Student: What is the target?

Tutor: It is a PepSY domain-containing protein from Lentisphaerota, possibly just one domain of it.

Student: The binder is a nanobody, numbered sequentially along its chain.

The target sequence is: MDQKGIPSDIVRKLMSEYAKCHLSEVDIRPERPSNCNTYLPTLEPCWYVYVPWGDGKIALRSSRVIIMSKATGKILYEGGAGDEG

The starting binder is: EVQLLESGGGLVQPGGSLRLSCAASGRTSSIPWTAWFRQAPGKERELVSEIFSDGSIDYADSVKGRFTISRDNSKNTLYLQMNSLKPEDTAVYYCNAITLRDGTFTQYWGQGTLVTVSS

Where is the site?

Tutor: It spans the target's helical residues I10, K13, L14, E17 and Y18, strand residues M68 and E78, and loop residues including I6 and G73 to I75. The binder meets it mainly through CDR2 and CDR3. All structures and binding effects here are model predictions, with nothing measured in an assay.

Student: Each trial is compared with the best design so far, the parent sequence. Does the binder replacement L100R favour binding or disfavour it?

Tutor: It is predicted to disfavour it strongly. L100 in CDR3 rests against the target's Y18, whereas the arginine variant cannot be placed reliably on the target. A long, charged side chain probably substitutes poorly for that hydrophobic contact.

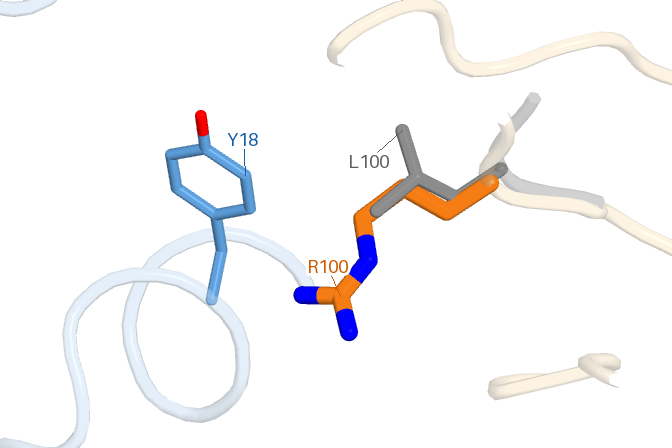
L100R beside target Y18, with the old side chain in gray, the new one in orange and target residues in blue. Here and below, any dashes link polar atoms that lie close in one sampled model; a bond that most other predictions lack is treated as absent in the text.

Student: Do S53G and G103K together give better affinity than the parent sequence has?

Tutor: Yes, better predicted affinity, and both are carried forward. In CDR2, G53 gives up serine's side-chain hydrogen bond to target E17 but keeps the backbone one. In CDR3, K103 preserves the backbone pairing with target I75 and adds a salt bridge to E78. That bridge may help, but this trial cannot divide the credit.

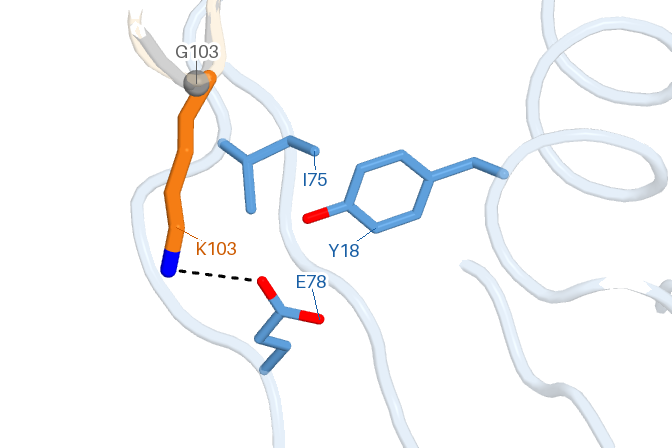
G103K with target Y18, I75 and E78.

Student: What would you anticipate from D54S?

Tutor: A predicted improvement, so it joins the parent sequence. D54 in CDR2 hydrogen-bonds to target E17 through its backbone, but puts a negative charge beside that glutamate. Serine keeps the backbone bond and adds one from its hydroxyl. Trading repulsion for a hydrogen bond apparently outweighs the loss of binder G53's bond to E17.

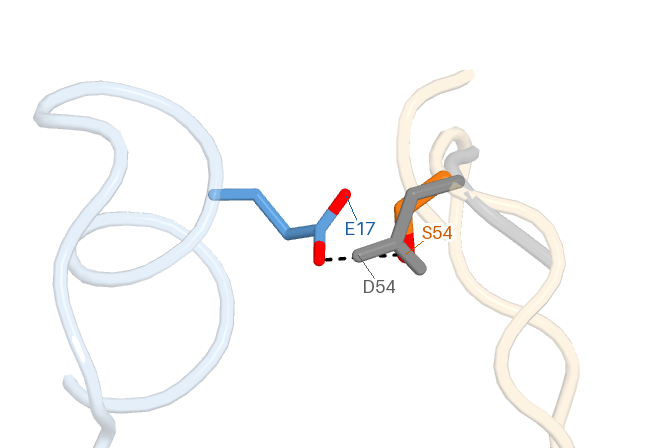
D54S beside target E17.

Student: Briefly, what is the expected effect of E50D with F105W?

Tutor: They are expected to diminish binding. The shorter D50 in CDR2 keeps the salt bridge to target K13 but no longer lies against its side chain. In CDR3, F105 nestles among target L14, Y18, M68 and I75, and tryptophan loses I75. Binder P32 also leaves target L14. Either replacement could be responsible.

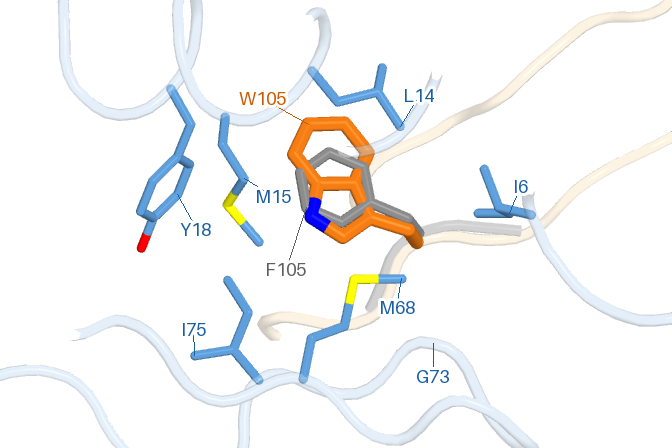
F105W among target residues including L14, Y18, M68 and I75.

Student: Would a D102E variant beat the parent sequence?

Tutor: Probably not; they are predicted to be even, so D102 stays. Either acid at this CDR3 position only grazes target K74, and the extra length creates no new interaction.

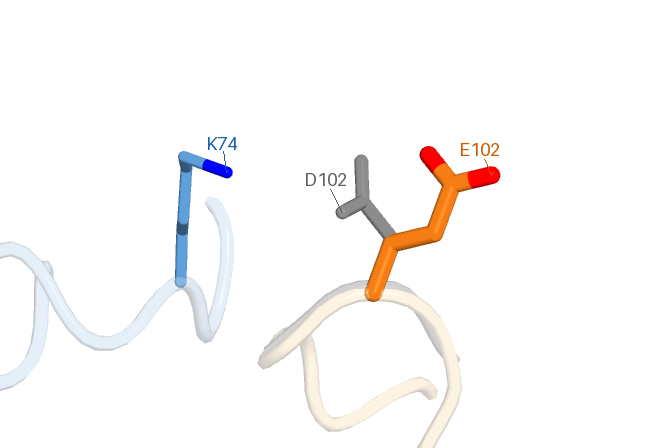
D102E near target K74.

Student: Does F52Y weaken or strengthen binding?

Tutor: Neither; predicted binding is steady, and the parent sequence stands. Both rings at this CDR2 position lie against target K13 and E17, whose side chains offer nonpolar stems beneath their charged tips. The added hydroxyl seems to contribute little.

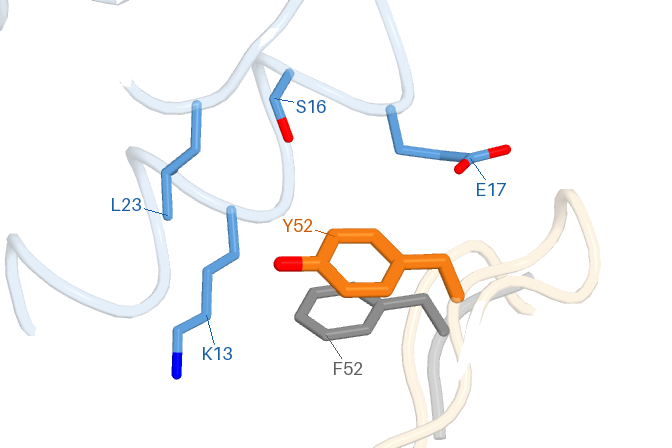
F52Y with target K13, S16, E17 and L23.

Student: Do E50I and Y108D together favour binding?

Tutor: They disfavour it in the prediction. Isoleucine abandons target K13, salt bridge included, and touches I10. Binder L47 also reaches I10, while W33 leaves it and P32 leaves L14; W33 and G53 gain hydrogen bonds to target E17. Losing K13 may be the cost, but Y108D in CDR3 could matter indirectly, although neither residue there holds a steady target contact.

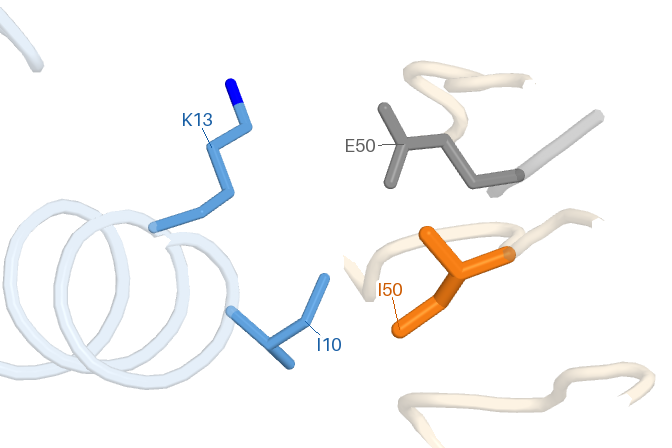
E50I with target I10 and K13.

Student: Do E50Y and K103F give better affinity than the parent sequence has?

Tutor: No, about equal predicted affinity, so neither is kept. The salt bridges to target K13 and E78 disappear. However, Y50 still lies along K13, binder W33 joins it there, and F103 retains the backbone pairing with target I75. I infer that these bridges are dispensable when other contacts compensate.

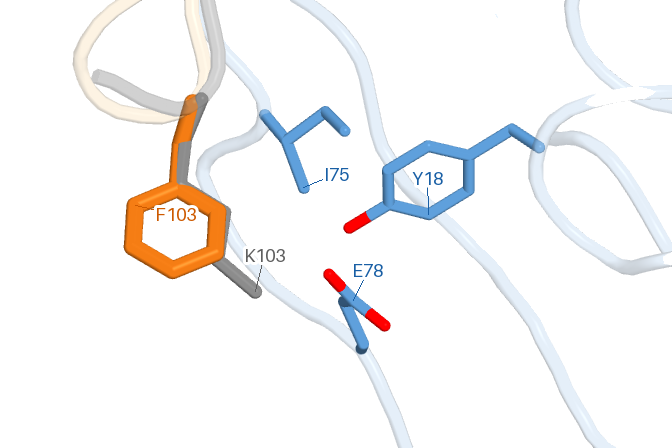
K103F with target Y18, I75 and E78.

Student: What would you anticipate from G53F with F105M?

Tutor: A large predicted decline. F53, like glycine, only brushes target E17, and binder S54 loses its backbone bond to that residue. M105 keeps target L14, M68 and the backbone bond to G73, which it also leans against, but loses Y18 and I75. A flexible chain may fill this pocket less well than a ring, though the two replacements are not separated here.

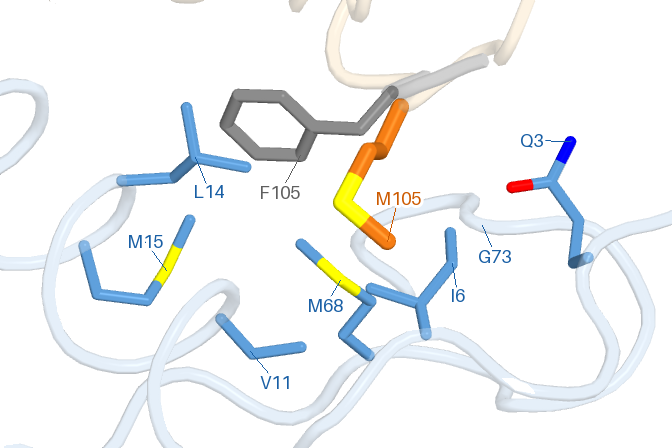
F105M among target residues including I6, L14, M68 and G73.

Student: What is the expected effect of G53S, which restores the starting residue?

Tutor: It is expected to have essentially no effect, and G53 stays. Glycine's faint contact with target E17 goes, as does binder S54's backbone bond, and serine finds no lasting partner. This hints that G103K supplied the earlier joint gain, although position 54 has changed since then.

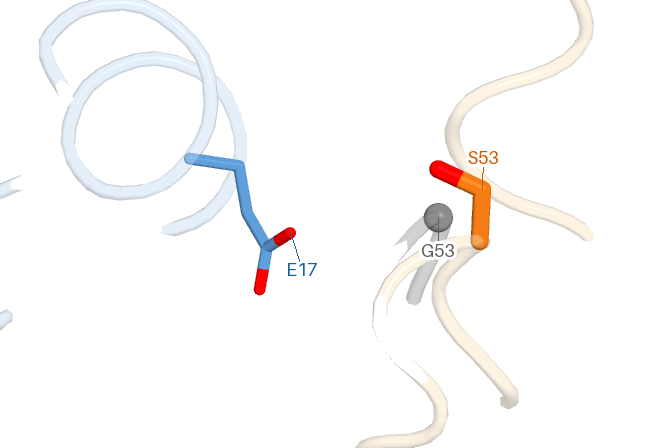
G53S near target E17.

Student: Would an I98F variant beat the parent sequence?

Tutor: Probably not; the prediction has them even, so I98 stays. This CDR3 residue covers target I6 and L14, and phenylalanine reaches I10 as well. Meanwhile, binder P32 shifts from L14 to E17, and W33 picks up K13. The hydrophobic patch seems to accommodate the ring without rewarding it.

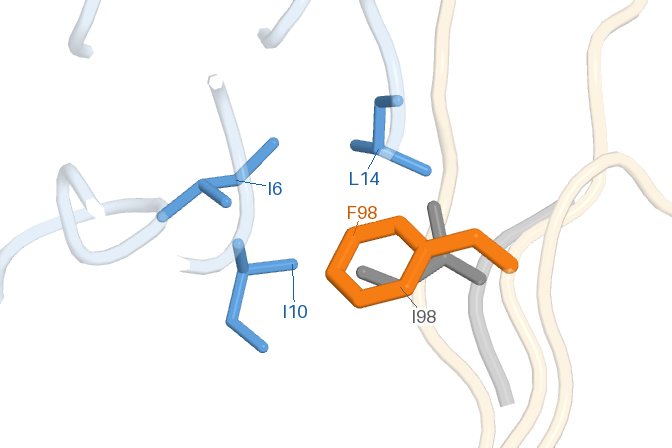
I98F with target I6, I10 and L14.

Student: Does F105L weaken or strengthen binding?

Tutor: It weakens predicted binding greatly. Leucine keeps target L14, M68 and the backbone bond to G73, and now presses against I6 and G73, but misses Y18 and I75. Methionine loses the same partners, suggesting that hydrophobicity is insufficient without the reach and flat face of a ring.

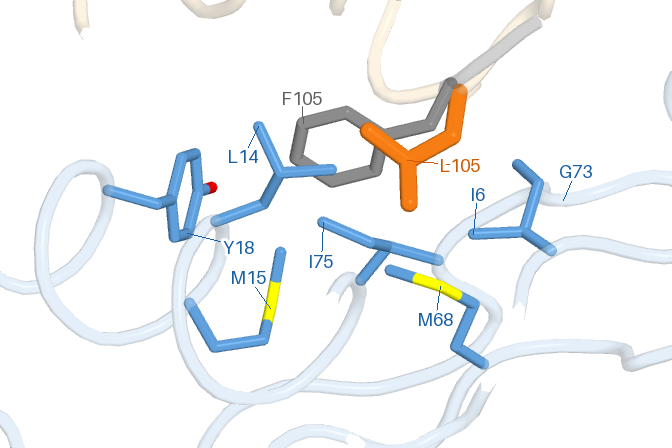
F105L among target residues including I6, L14, Y18, M68 and I75.

Student: Does F105D favour binding or disfavour it?

Tutor: It is predicted to disfavour it heavily. Phenylalanine's contacts with target L14, Y18, M68 and I75 give way to a complex with no trustworthy arrangement. Aspartate would probably leave the pocket underfilled while burying a charge in nonpolar surroundings.

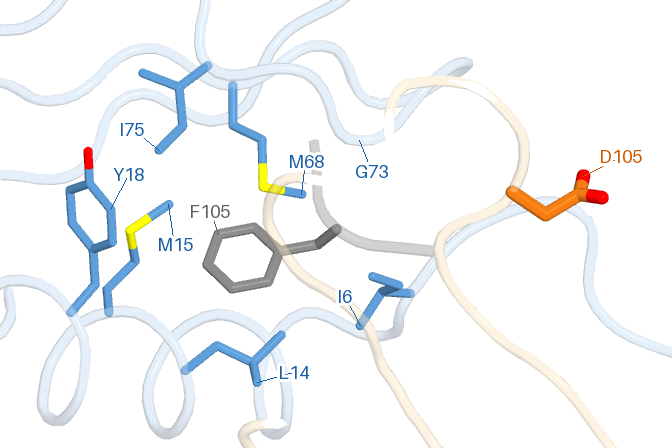
F105D laid onto the parent sequence's pose, near target L14, Y18, M68 and I75.

Student: Does F105W alone give better affinity than the parent sequence has?

Tutor: No, poorer predicted affinity. Tryptophan keeps all of phenylalanine's partners and adds target M15. Elsewhere, though, binder P32 loses target L14 and S54 loses its backbone bond to E17. The larger ring may nudge the binder out of its fit. It could also account for the earlier decline alongside E50D.

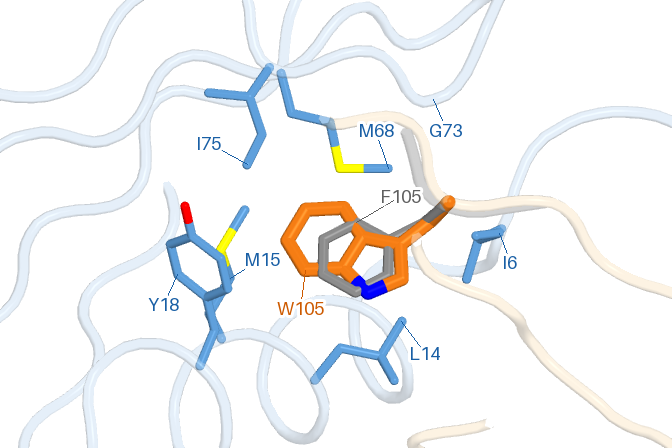
F105W among target residues including L14, M15, Y18, M68 and I75.

Student: What would you anticipate from F52L?

Tutor: A predicted improvement, and L52 enters the parent sequence. Leucine lies against target K13 and E17 just as phenylalanine does, so the contacts do not explain the gain. A compact aliphatic group may simply fit their stems better.

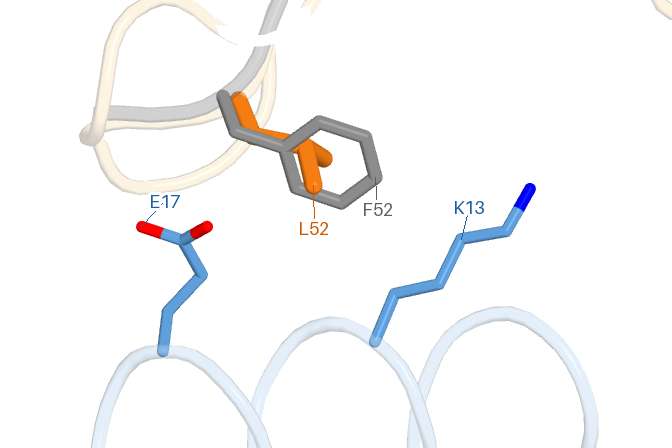
F52L with target K13 and E17.

Student: What is the expected effect of S54H with Q107F?

Tutor: They are expected to diminish binding sharply. H54 keeps a side-chain hydrogen bond to target E17 but loses the backbone one. In CDR3, Q107 touches target I6; phenylalanine adds L14 and Q3, including a backbone hydrogen bond to Q3. Binder W33 moves from I10 to L14 and E17, while P32 loses L14 and L52 loses E17. The added bulk may disturb the fit along the helix, but neither replacement can be singled out.

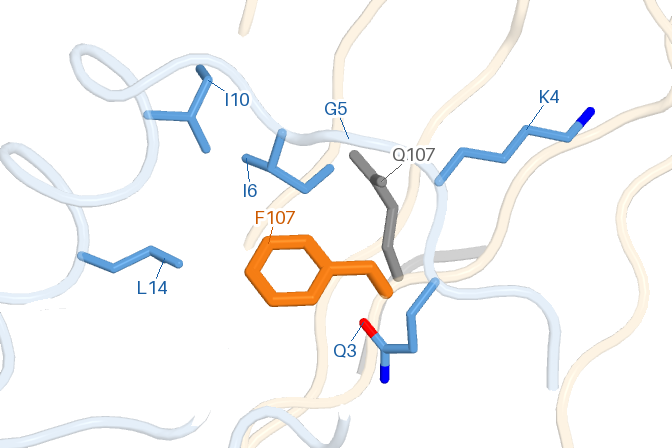
Q107F among target residues including Q3, I6 and L14.

Student: Would an L52H variant beat the parent sequence?

Tutor: Probably not; it is predicted to fall short. Histidine keeps leucine's contact with target K13 but loses E17. Leucine, phenylalanine and tyrosine all span both, so this small, polar ring seems less suited to covering them.

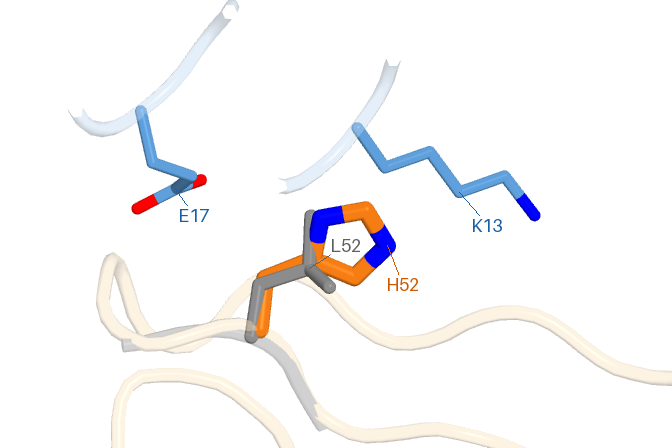
L52H with target K13 and E17.

Student: Does I98L weaken or strengthen binding?

Tutor: It weakens predicted binding greatly. Leucine still touches target I6 and L14, and binder W33 and F105 even gain contacts with L14 and M15, respectively. The contacts do not explain the drop. Side-chain shape may matter, but isoleucine's branching cannot be essential, because phenylalanine is tolerated.

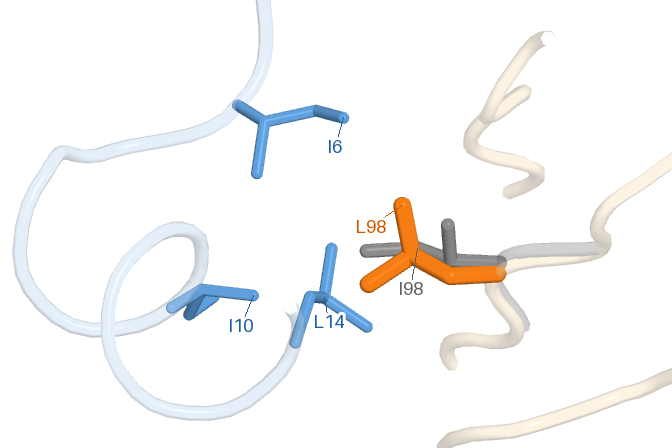
I98L with target I6, I10 and L14.

Student: Which design is best overall?

Tutor: The one carrying F52L, S53G, D54S and G103K. It is predicted to bind far better than the starting binder, with a confidently modelled interface.

Its sequence is: EVQLLESGGGLVQPGGSLRLSCAASGRTSSIPWTAWFRQAPGKERELVSEILGSGSIDYADSVKGRFTISRDNSKNTLYLQMNSLKPEDTAVYYCNAITLRDKTFTQYWGQGTLVTVSS

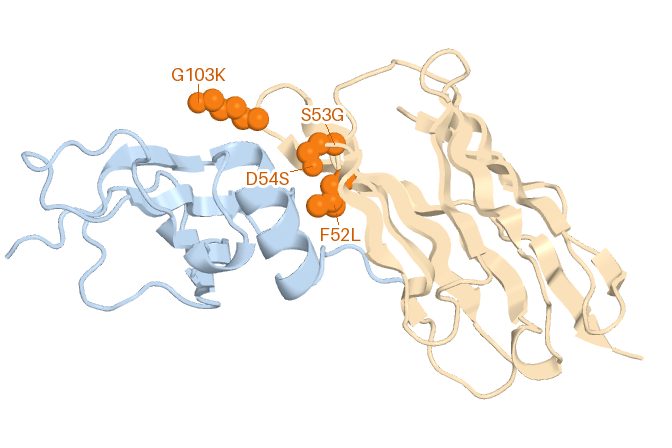
The final complex, with the target in pale blue, the binder in pale orange and side chains that differ from the start as orange spheres.

Student: What does this target want from a binder?

Tutor: The predictions favour a closely fitted hydrophobic core. Binder position 105 wants phenylalanine among target L14, Y18, M68 and I75. Leucine at 100 suits Y18, and isoleucine at 98 suits I6 and L14, with phenylalanine tolerated there. In CDR1, P32 and W33 cover L14 and I10. Backbone bonds from binder 103 and 105 secure CDR3 to target I75 and G73.

In CDR2, the predictions favour leucine at 52 across target K13 and E17, and a small, neutral hydrogen-bond donor, serine, at 54. Glycine and serine both serve at 53. Binder E50 and K103 complement target K13 and E78, although their salt bridges appear replaceable.

The modelled outcomes argue against an acid at 54, arginine at 100, histidine at 52, leucine at 98, and smaller, larger or charged substitutes for F105. Extra contacts alone are a poor guide, especially when they displace existing ones along the target helix.